# Side-chain changes in a minibinder against archaeal QueD

The binder covered an exposed β-strand of an archaeal 6-carboxytetrahydropterin synthase, QueD, together with the helix beside it. All structures and effects described here came from computational prediction of the interface, not from measurement.

Target sequence: MFAMREFQFSSAASLDLDEKAMQGHNYELRVVVKGTPDDRGVILDTRIIERIVNREIIAKLDKKNLNEIIPNPTMERISVWIWNKLKPSVKELYEVRVWENRKKGTSVIYRDSG

Starting 75-residue binder: GPEIEWEVNSNDPEAVTSVAAAMFVILEEQGRSPSKIFSLDDLKDAKKALEFIRKFGSSVTPSGKDRLRVRLLLN

In the starting model, the binder's first strand paired with the target strand from Ser107 to Arg111, and its first helix reached the target's Arg77. Each variant was built on and compared with the best design so far, called the parent.

## E3R, E7K, V8I and V19A

The binder's Glu3 and Glu7 formed salt bridges with target Arg111 and Arg97, while Val8 and Val19 grazed target Thr106. The variant's affinity was estimated to be far below the parent's, and it was discarded. No reliable pose emerged. Placing positive charges opposite arginines plausibly caused repulsion, although no change was tested alone.

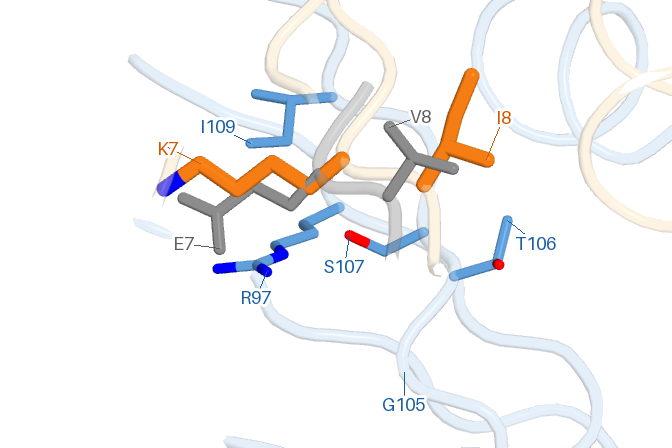
E7K and V8I near target Arg97, Thr106 and Ser107, with old side chains in gray, new ones in orange and target residues in blue. In every panel, a dashed line is a polar contact in that particular model; the text follows the consensus of the predictions, so the two can differ.

## F56L

Phe56, in the binder's third helix, had no steady contact with the target. Introducing leucine improved predicted binding, and the variant became the parent. Leu56 made no steady contact either, but binder Ile26 now packed against target Glu76. The smaller side chain may have let the binder's helices settle differently.

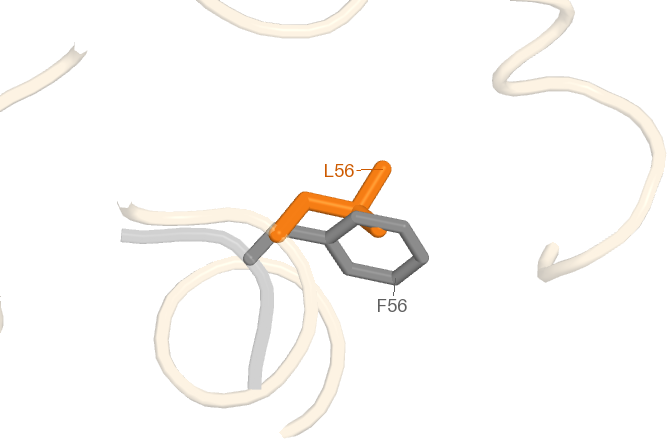
F56L, with no target residue near enough to draw.

## I4F and E7N

Binder Ile4 rested on target Glu76 and Val108, while Glu7 bridged to target Arg97 and paired with the Ser107 backbone. This variant was expected to bind more tightly than the parent, and both changes were kept.

Phe4 retained the old contacts and also reached target Val80 and Tyr110, and binder Trp6 gained packing on Val108. Asn7 had no steady contact, and binder Arg67 lost its hold on target Gly105. Fuller filling of the largely hydrophobic space between the target's helix and strand probably outweighed these losses, though I4F was not isolated.

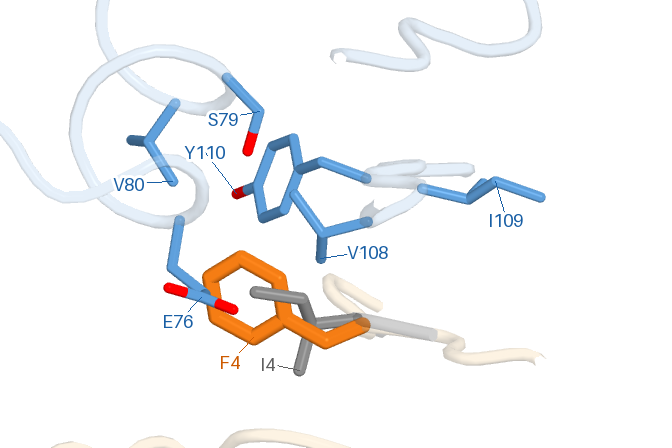
I4F among target Glu76, Val80, Val108 and Tyr110.

## D41A

Asp41, in the binder's second helix, made no lasting target contact. Judged against the parent, D41A conferred essentially no change in predicted binding and was not kept. Alanine also stayed out of the interface, suggesting that this charge mattered little.

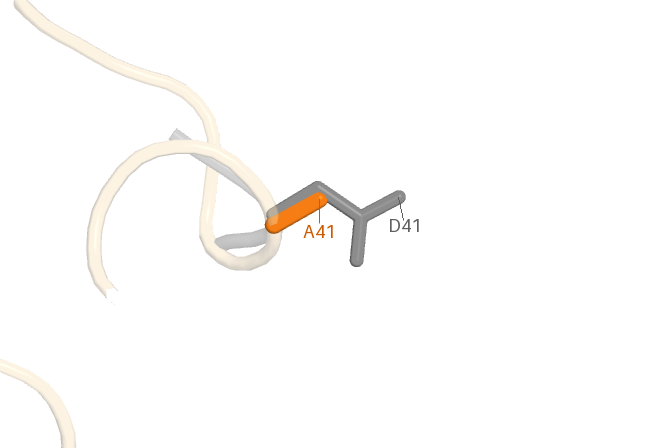
D41A, with no target residue within drawing range.

## N11K

The binder's loop residue Asn11 did not engage the target. The N11K variant was predicted to be about indistinguishable from the parent, which was retained. The lysine found no steady partner for its charge.

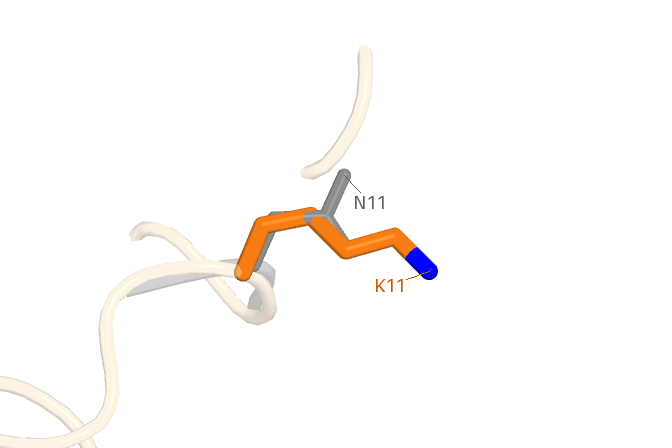
N11K, too far from the target for any of its residues to be drawn.

## N7H, N11K, F52A and R67M

None of the binder residues Asn7, Asn11, Phe52 and Arg67 touched the target consistently. The models suggested that replacing them strengthened binding, and all four changes were carried forward.

His7 restored backbone pairing with target Ser107, and Met67 brushed Gly105, while Lys11 and Ala52 remained out of contact. Binder Asn9 gained hydrogen bonds to the target's Lys104 backbone and Thr106, and binder Ala15 packed on Thr106. Better seating of this end of the strand was a likely reason. N11K had been neutral alone, and the other contributions could not be separated.

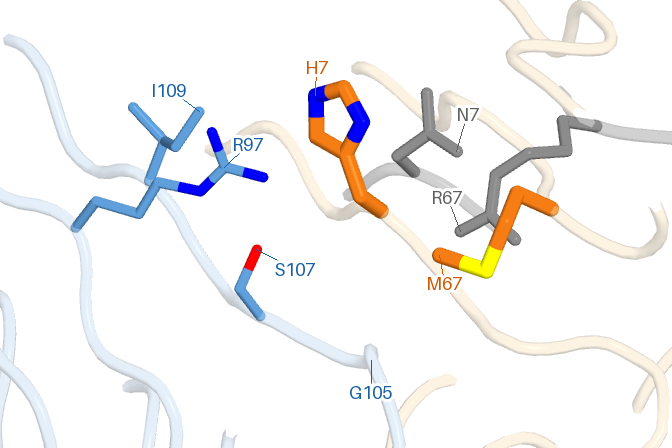
N7H and R67M beside target Arg97, Gly105, Ser107 and Ile109.

## E3N, F4W, D12E and A21G

Binder Glu3 bridged to target Arg111, and Phe4 lay between the target's helix and strand. Asp12 and Ala21 lightly touched target Lys104 and Leu17, respectively. Estimated affinity was lower than the parent's, and the variant was set aside.

Asn3 kept the backbone pairing but lost the salt bridge, and Trp4 reached nothing beyond what phenylalanine had. Glu12 packed on Lys104, Gly21 lost contact, and the binder's N-terminus slipped from target Asp112 and Ser113. The missing charge, the bulkier ring or a helix loosened by glycine could each have contributed.

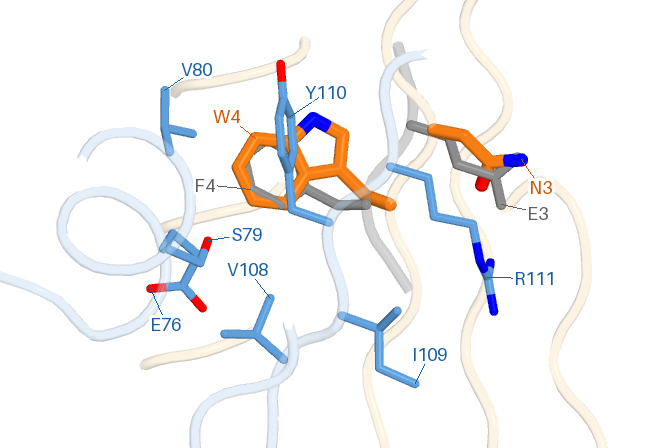
F4W and E3N with target Glu76, Val80, Val108, Tyr110 and Arg111.

## F4A

The binder's Phe4 packed against target Glu76, Val80, Val108 and Tyr110. Introducing alanine brought a steep decline in predicted binding, and the parent stood. The complex could no longer be modelled with confidence. This single change pointed to Phe4 as an anchor, since a methyl group would leave most of its space empty.

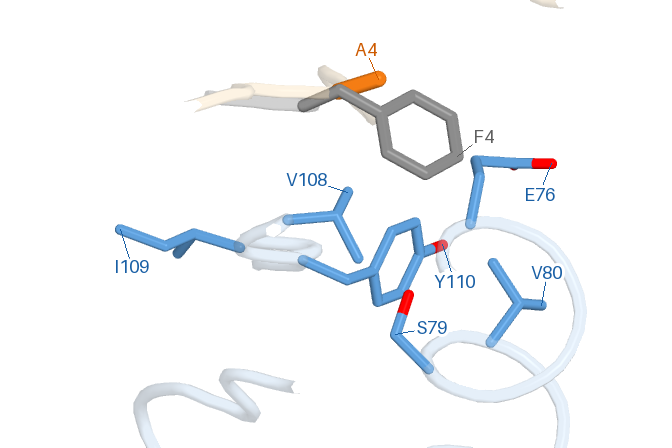
F4A facing target Glu76, Val80, Val108 and Tyr110.

## P2K, D42E, K48V and L73K

Binder Pro2 lay on target Tyr110 and Asp112, whereas Asp42, Lys48 and Leu73 had no regular contacts. The variant was expected to bind about as tightly as the parent and was not adopted. Lys2 added packing on target Trp83 and a salt bridge to Asp112, and the other new residues stayed clear. An ion pair near the chain's end may earn little when water competes for both charges.

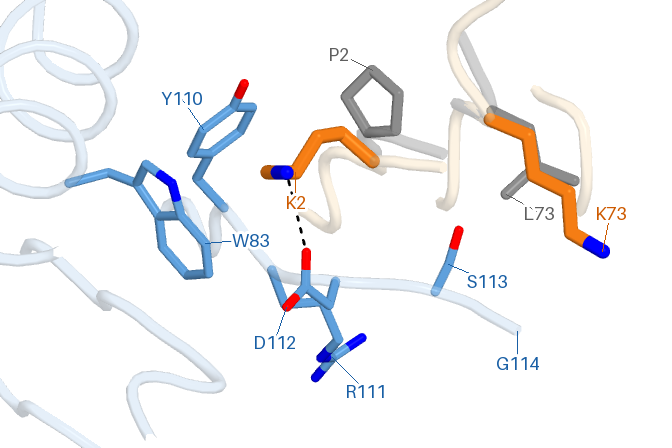
P2K and L73K with target Trp83, Tyr110, Arg111 and Asp112.

## F4V, H7E, A52L and M67R

Binder Phe4 spanned the target's helix and strand, His7 paired with target Ser107, Met67 skimmed Gly105, and Ala52 made no contact. Relative to the parent, these changes greatly diminished predicted binding and were rejected.

Val4 touched only Tyr110, and hydrogen bonds to target Lys104 and Ser113 disappeared. Glu7 regained the Arg97 salt bridge, while positions 52 and 67 gained nothing. In line with F4A, an underfilled site at position 4 was the likeliest cause.

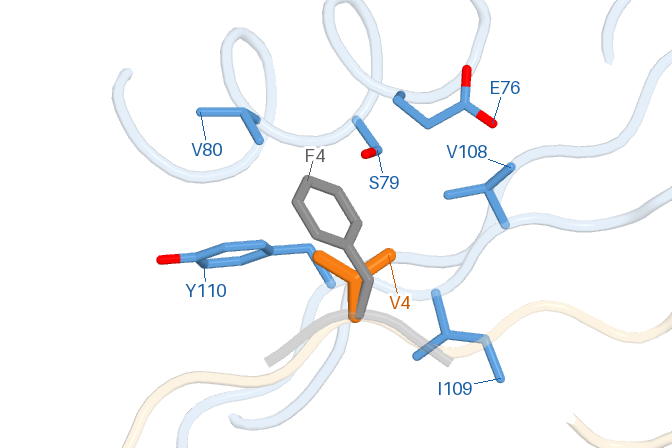
F4V opposite target Glu76, Val80, Val108 and Tyr110.

## G1Q, E5S, W6Y and D12Y

Binder Gly1 hydrogen-bonded to target Ser113, Glu5 bridged to Arg111, and Asp12 grazed Lys104. Binder Trp6 hydrogen-bonded to target Glu76 and packed on it and Val108. Predicted binding was much looser than the parent's, so the variant was dropped.

Tyr6 preserved the tryptophan's contacts, and Ser5 still paired with target Ile109 but lacked the salt bridge. Gln1 made only glancing contacts and Tyr12 no steady ones, while binder Asn9, Ala15 and Ala22 lost interactions. Removing the charge at position 5 may have been part of this wider loosening.

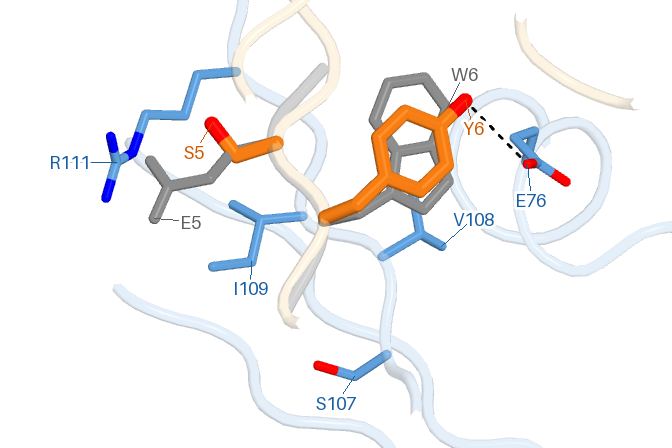
E5S and W6Y alongside target Glu76, Val108, Ile109 and Arg111.

## E3L and A22V

Binder Glu3 held target Arg111 through both backbone and side chain, and Ala22 packed on target Glu76. The calculations indicated that these changes severely weakened binding, and neither was kept. No dependable pose was found. Leucine cannot form the salt bridge, and branched valine may have crowded the helix contact; either could have been responsible.

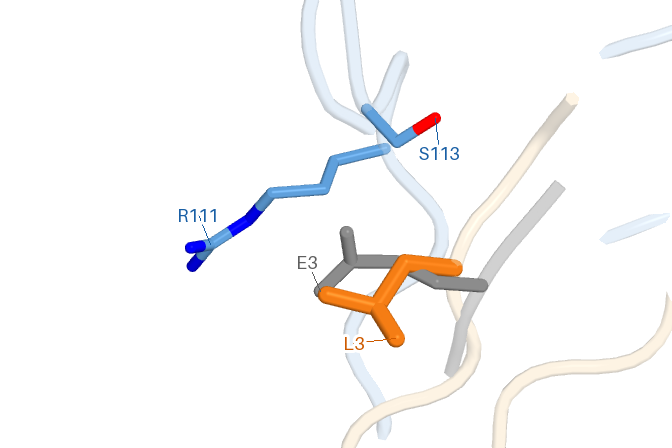
E3L next to target Arg111 and Ser113.

## G1H, D12W, A22K and L40V

Binder Gly1 bonded to target Ser113 and Ala22 sat against Glu76, while Asp12 and Leu40 brushed Lys104 and Leu17. Affinity was estimated to be far lower than the parent's, which remained in place. Without a trustworthy pose, contacts could not explain the result, although Ala22 had again been enlarged.

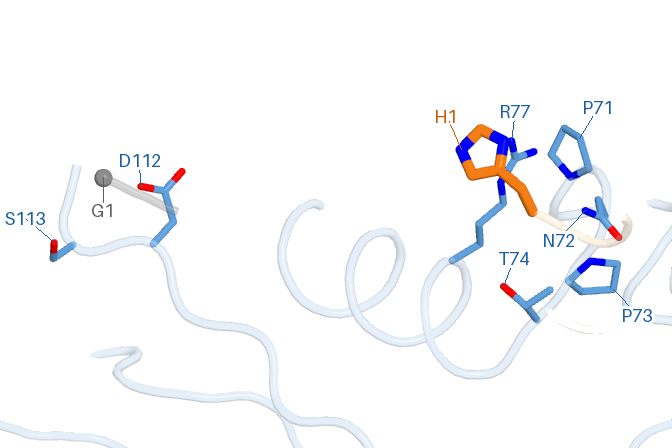
G1H near target Arg77, Asp112 and Ser113, with the variant laid onto the parent's pose.

## F4R, H7N, L40F and M67L

Binder Phe4 occupied the space beside target Val80 and Val108, His7 paired with Ser107, and Leu40 and Met67 lightly met Leu17 and Gly105. These changes caused a sharp fall in predicted binding and were discarded. The binder's placement became uncertain. Burying arginine among largely nonpolar groups was a plausible cause, particularly as Asn7 had been tolerated earlier.

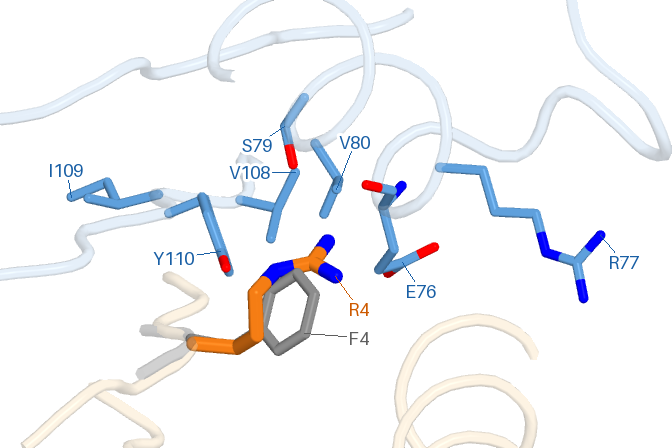
F4R among target Glu76, Val80, Val108 and Tyr110, with the variant superimposed on the parent's pose.

## W6F and H7D

Binder Trp6 hydrogen-bonded to target Glu76 and packed on it and Val108, while His7 paired with Ser107. The variant was expected to bind far more weakly than the parent and was not retained.

Phe6, which has no side-chain hydrogen-bond donor, kept only the Val108 contact. Asp7 maintained the pairing and bridged to target Arg97, but binder Gly1 released Ser113. Losing Glu76 probably cost more than the salt bridge returned, though the changes were not separated.

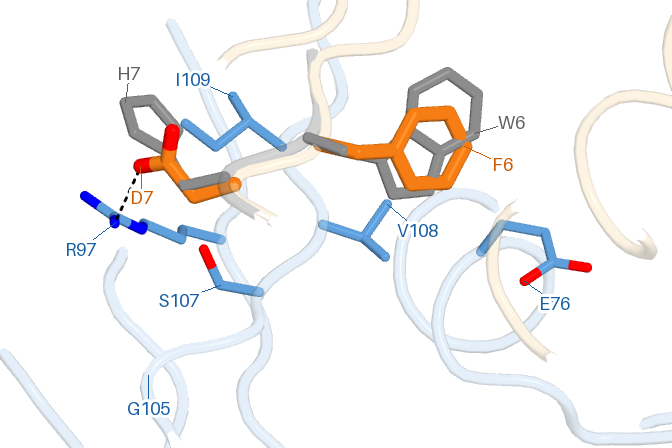
H7D and W6F with target Glu76, Arg97, Ser107 and Val108.

## P2F

The binder's Pro2 rested on target Tyr110 and Asp112. Against the parent, P2F conferred no appreciable change in predicted binding and was left out. Phe2 additionally reached target Trp83, and binder Gly1 formed further backbone hydrogen bonds at the target's C-terminus. As with lysine, extra contacts at this edge appeared to add little.

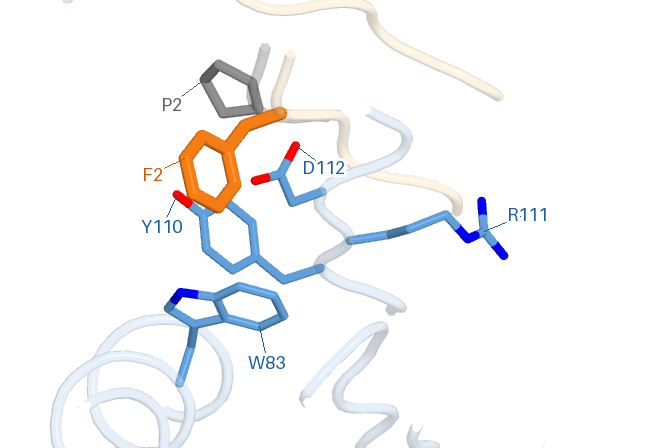
P2F against target Trp83, Tyr110 and Asp112.

## The resulting design

The best design was the N7H, N11K, F52A and R67M variant, which also inherited F56L and I4F. It was predicted to bind far better than the starting design, with a confidently modelled interface.

Final binder sequence: GPEFEWHVNSKDPEAVTSVAAAMFVILEEQGRSPSKIFSLDDLKDAKKALEAIRKLGSSVTPSGKDMLRVRLLLN

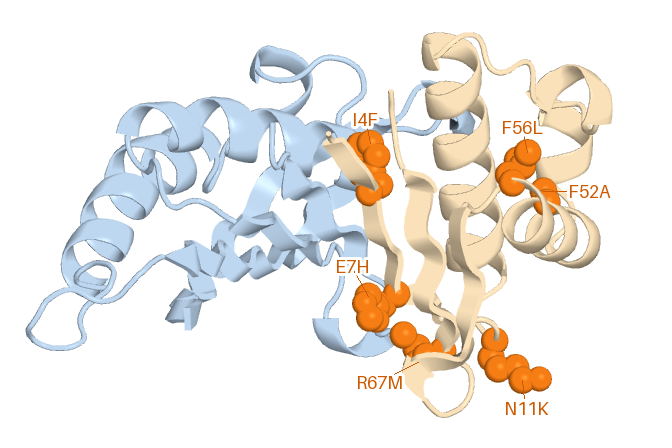
The whole final complex, with the target in pale blue, the binder in pale orange and side chains that differ from the start as orange spheres.

## What the predictions favored

The predictions favored a binder strand paired with target Ser107, Ile109 and Arg111 and anchored by phenylalanine at position 4, against target Glu76, Val80, Val108 and Tyr110. Alanine there was strongly disfavored, and variants carrying valine, arginine or tryptophan also fared worse.

The remaining preferences rested on combined changes. They favored glutamates at binder positions 3 and 5 facing target Arg111, and tryptophan at position 6, whose ring both packed and hydrogen-bonded to target Glu76. Position 7 accommodated histidine and did not need a salt bridge to target Arg97. The binder's first helix contributed a small Ala22 against target Glu76 and an unchanged Glu29 bridging to Arg77, while position 2 tolerated quite different side chains.

The models argued against shrinking or charging position 4, removing the acids facing Arg111, losing the donor at position 6, or enlarging position 22.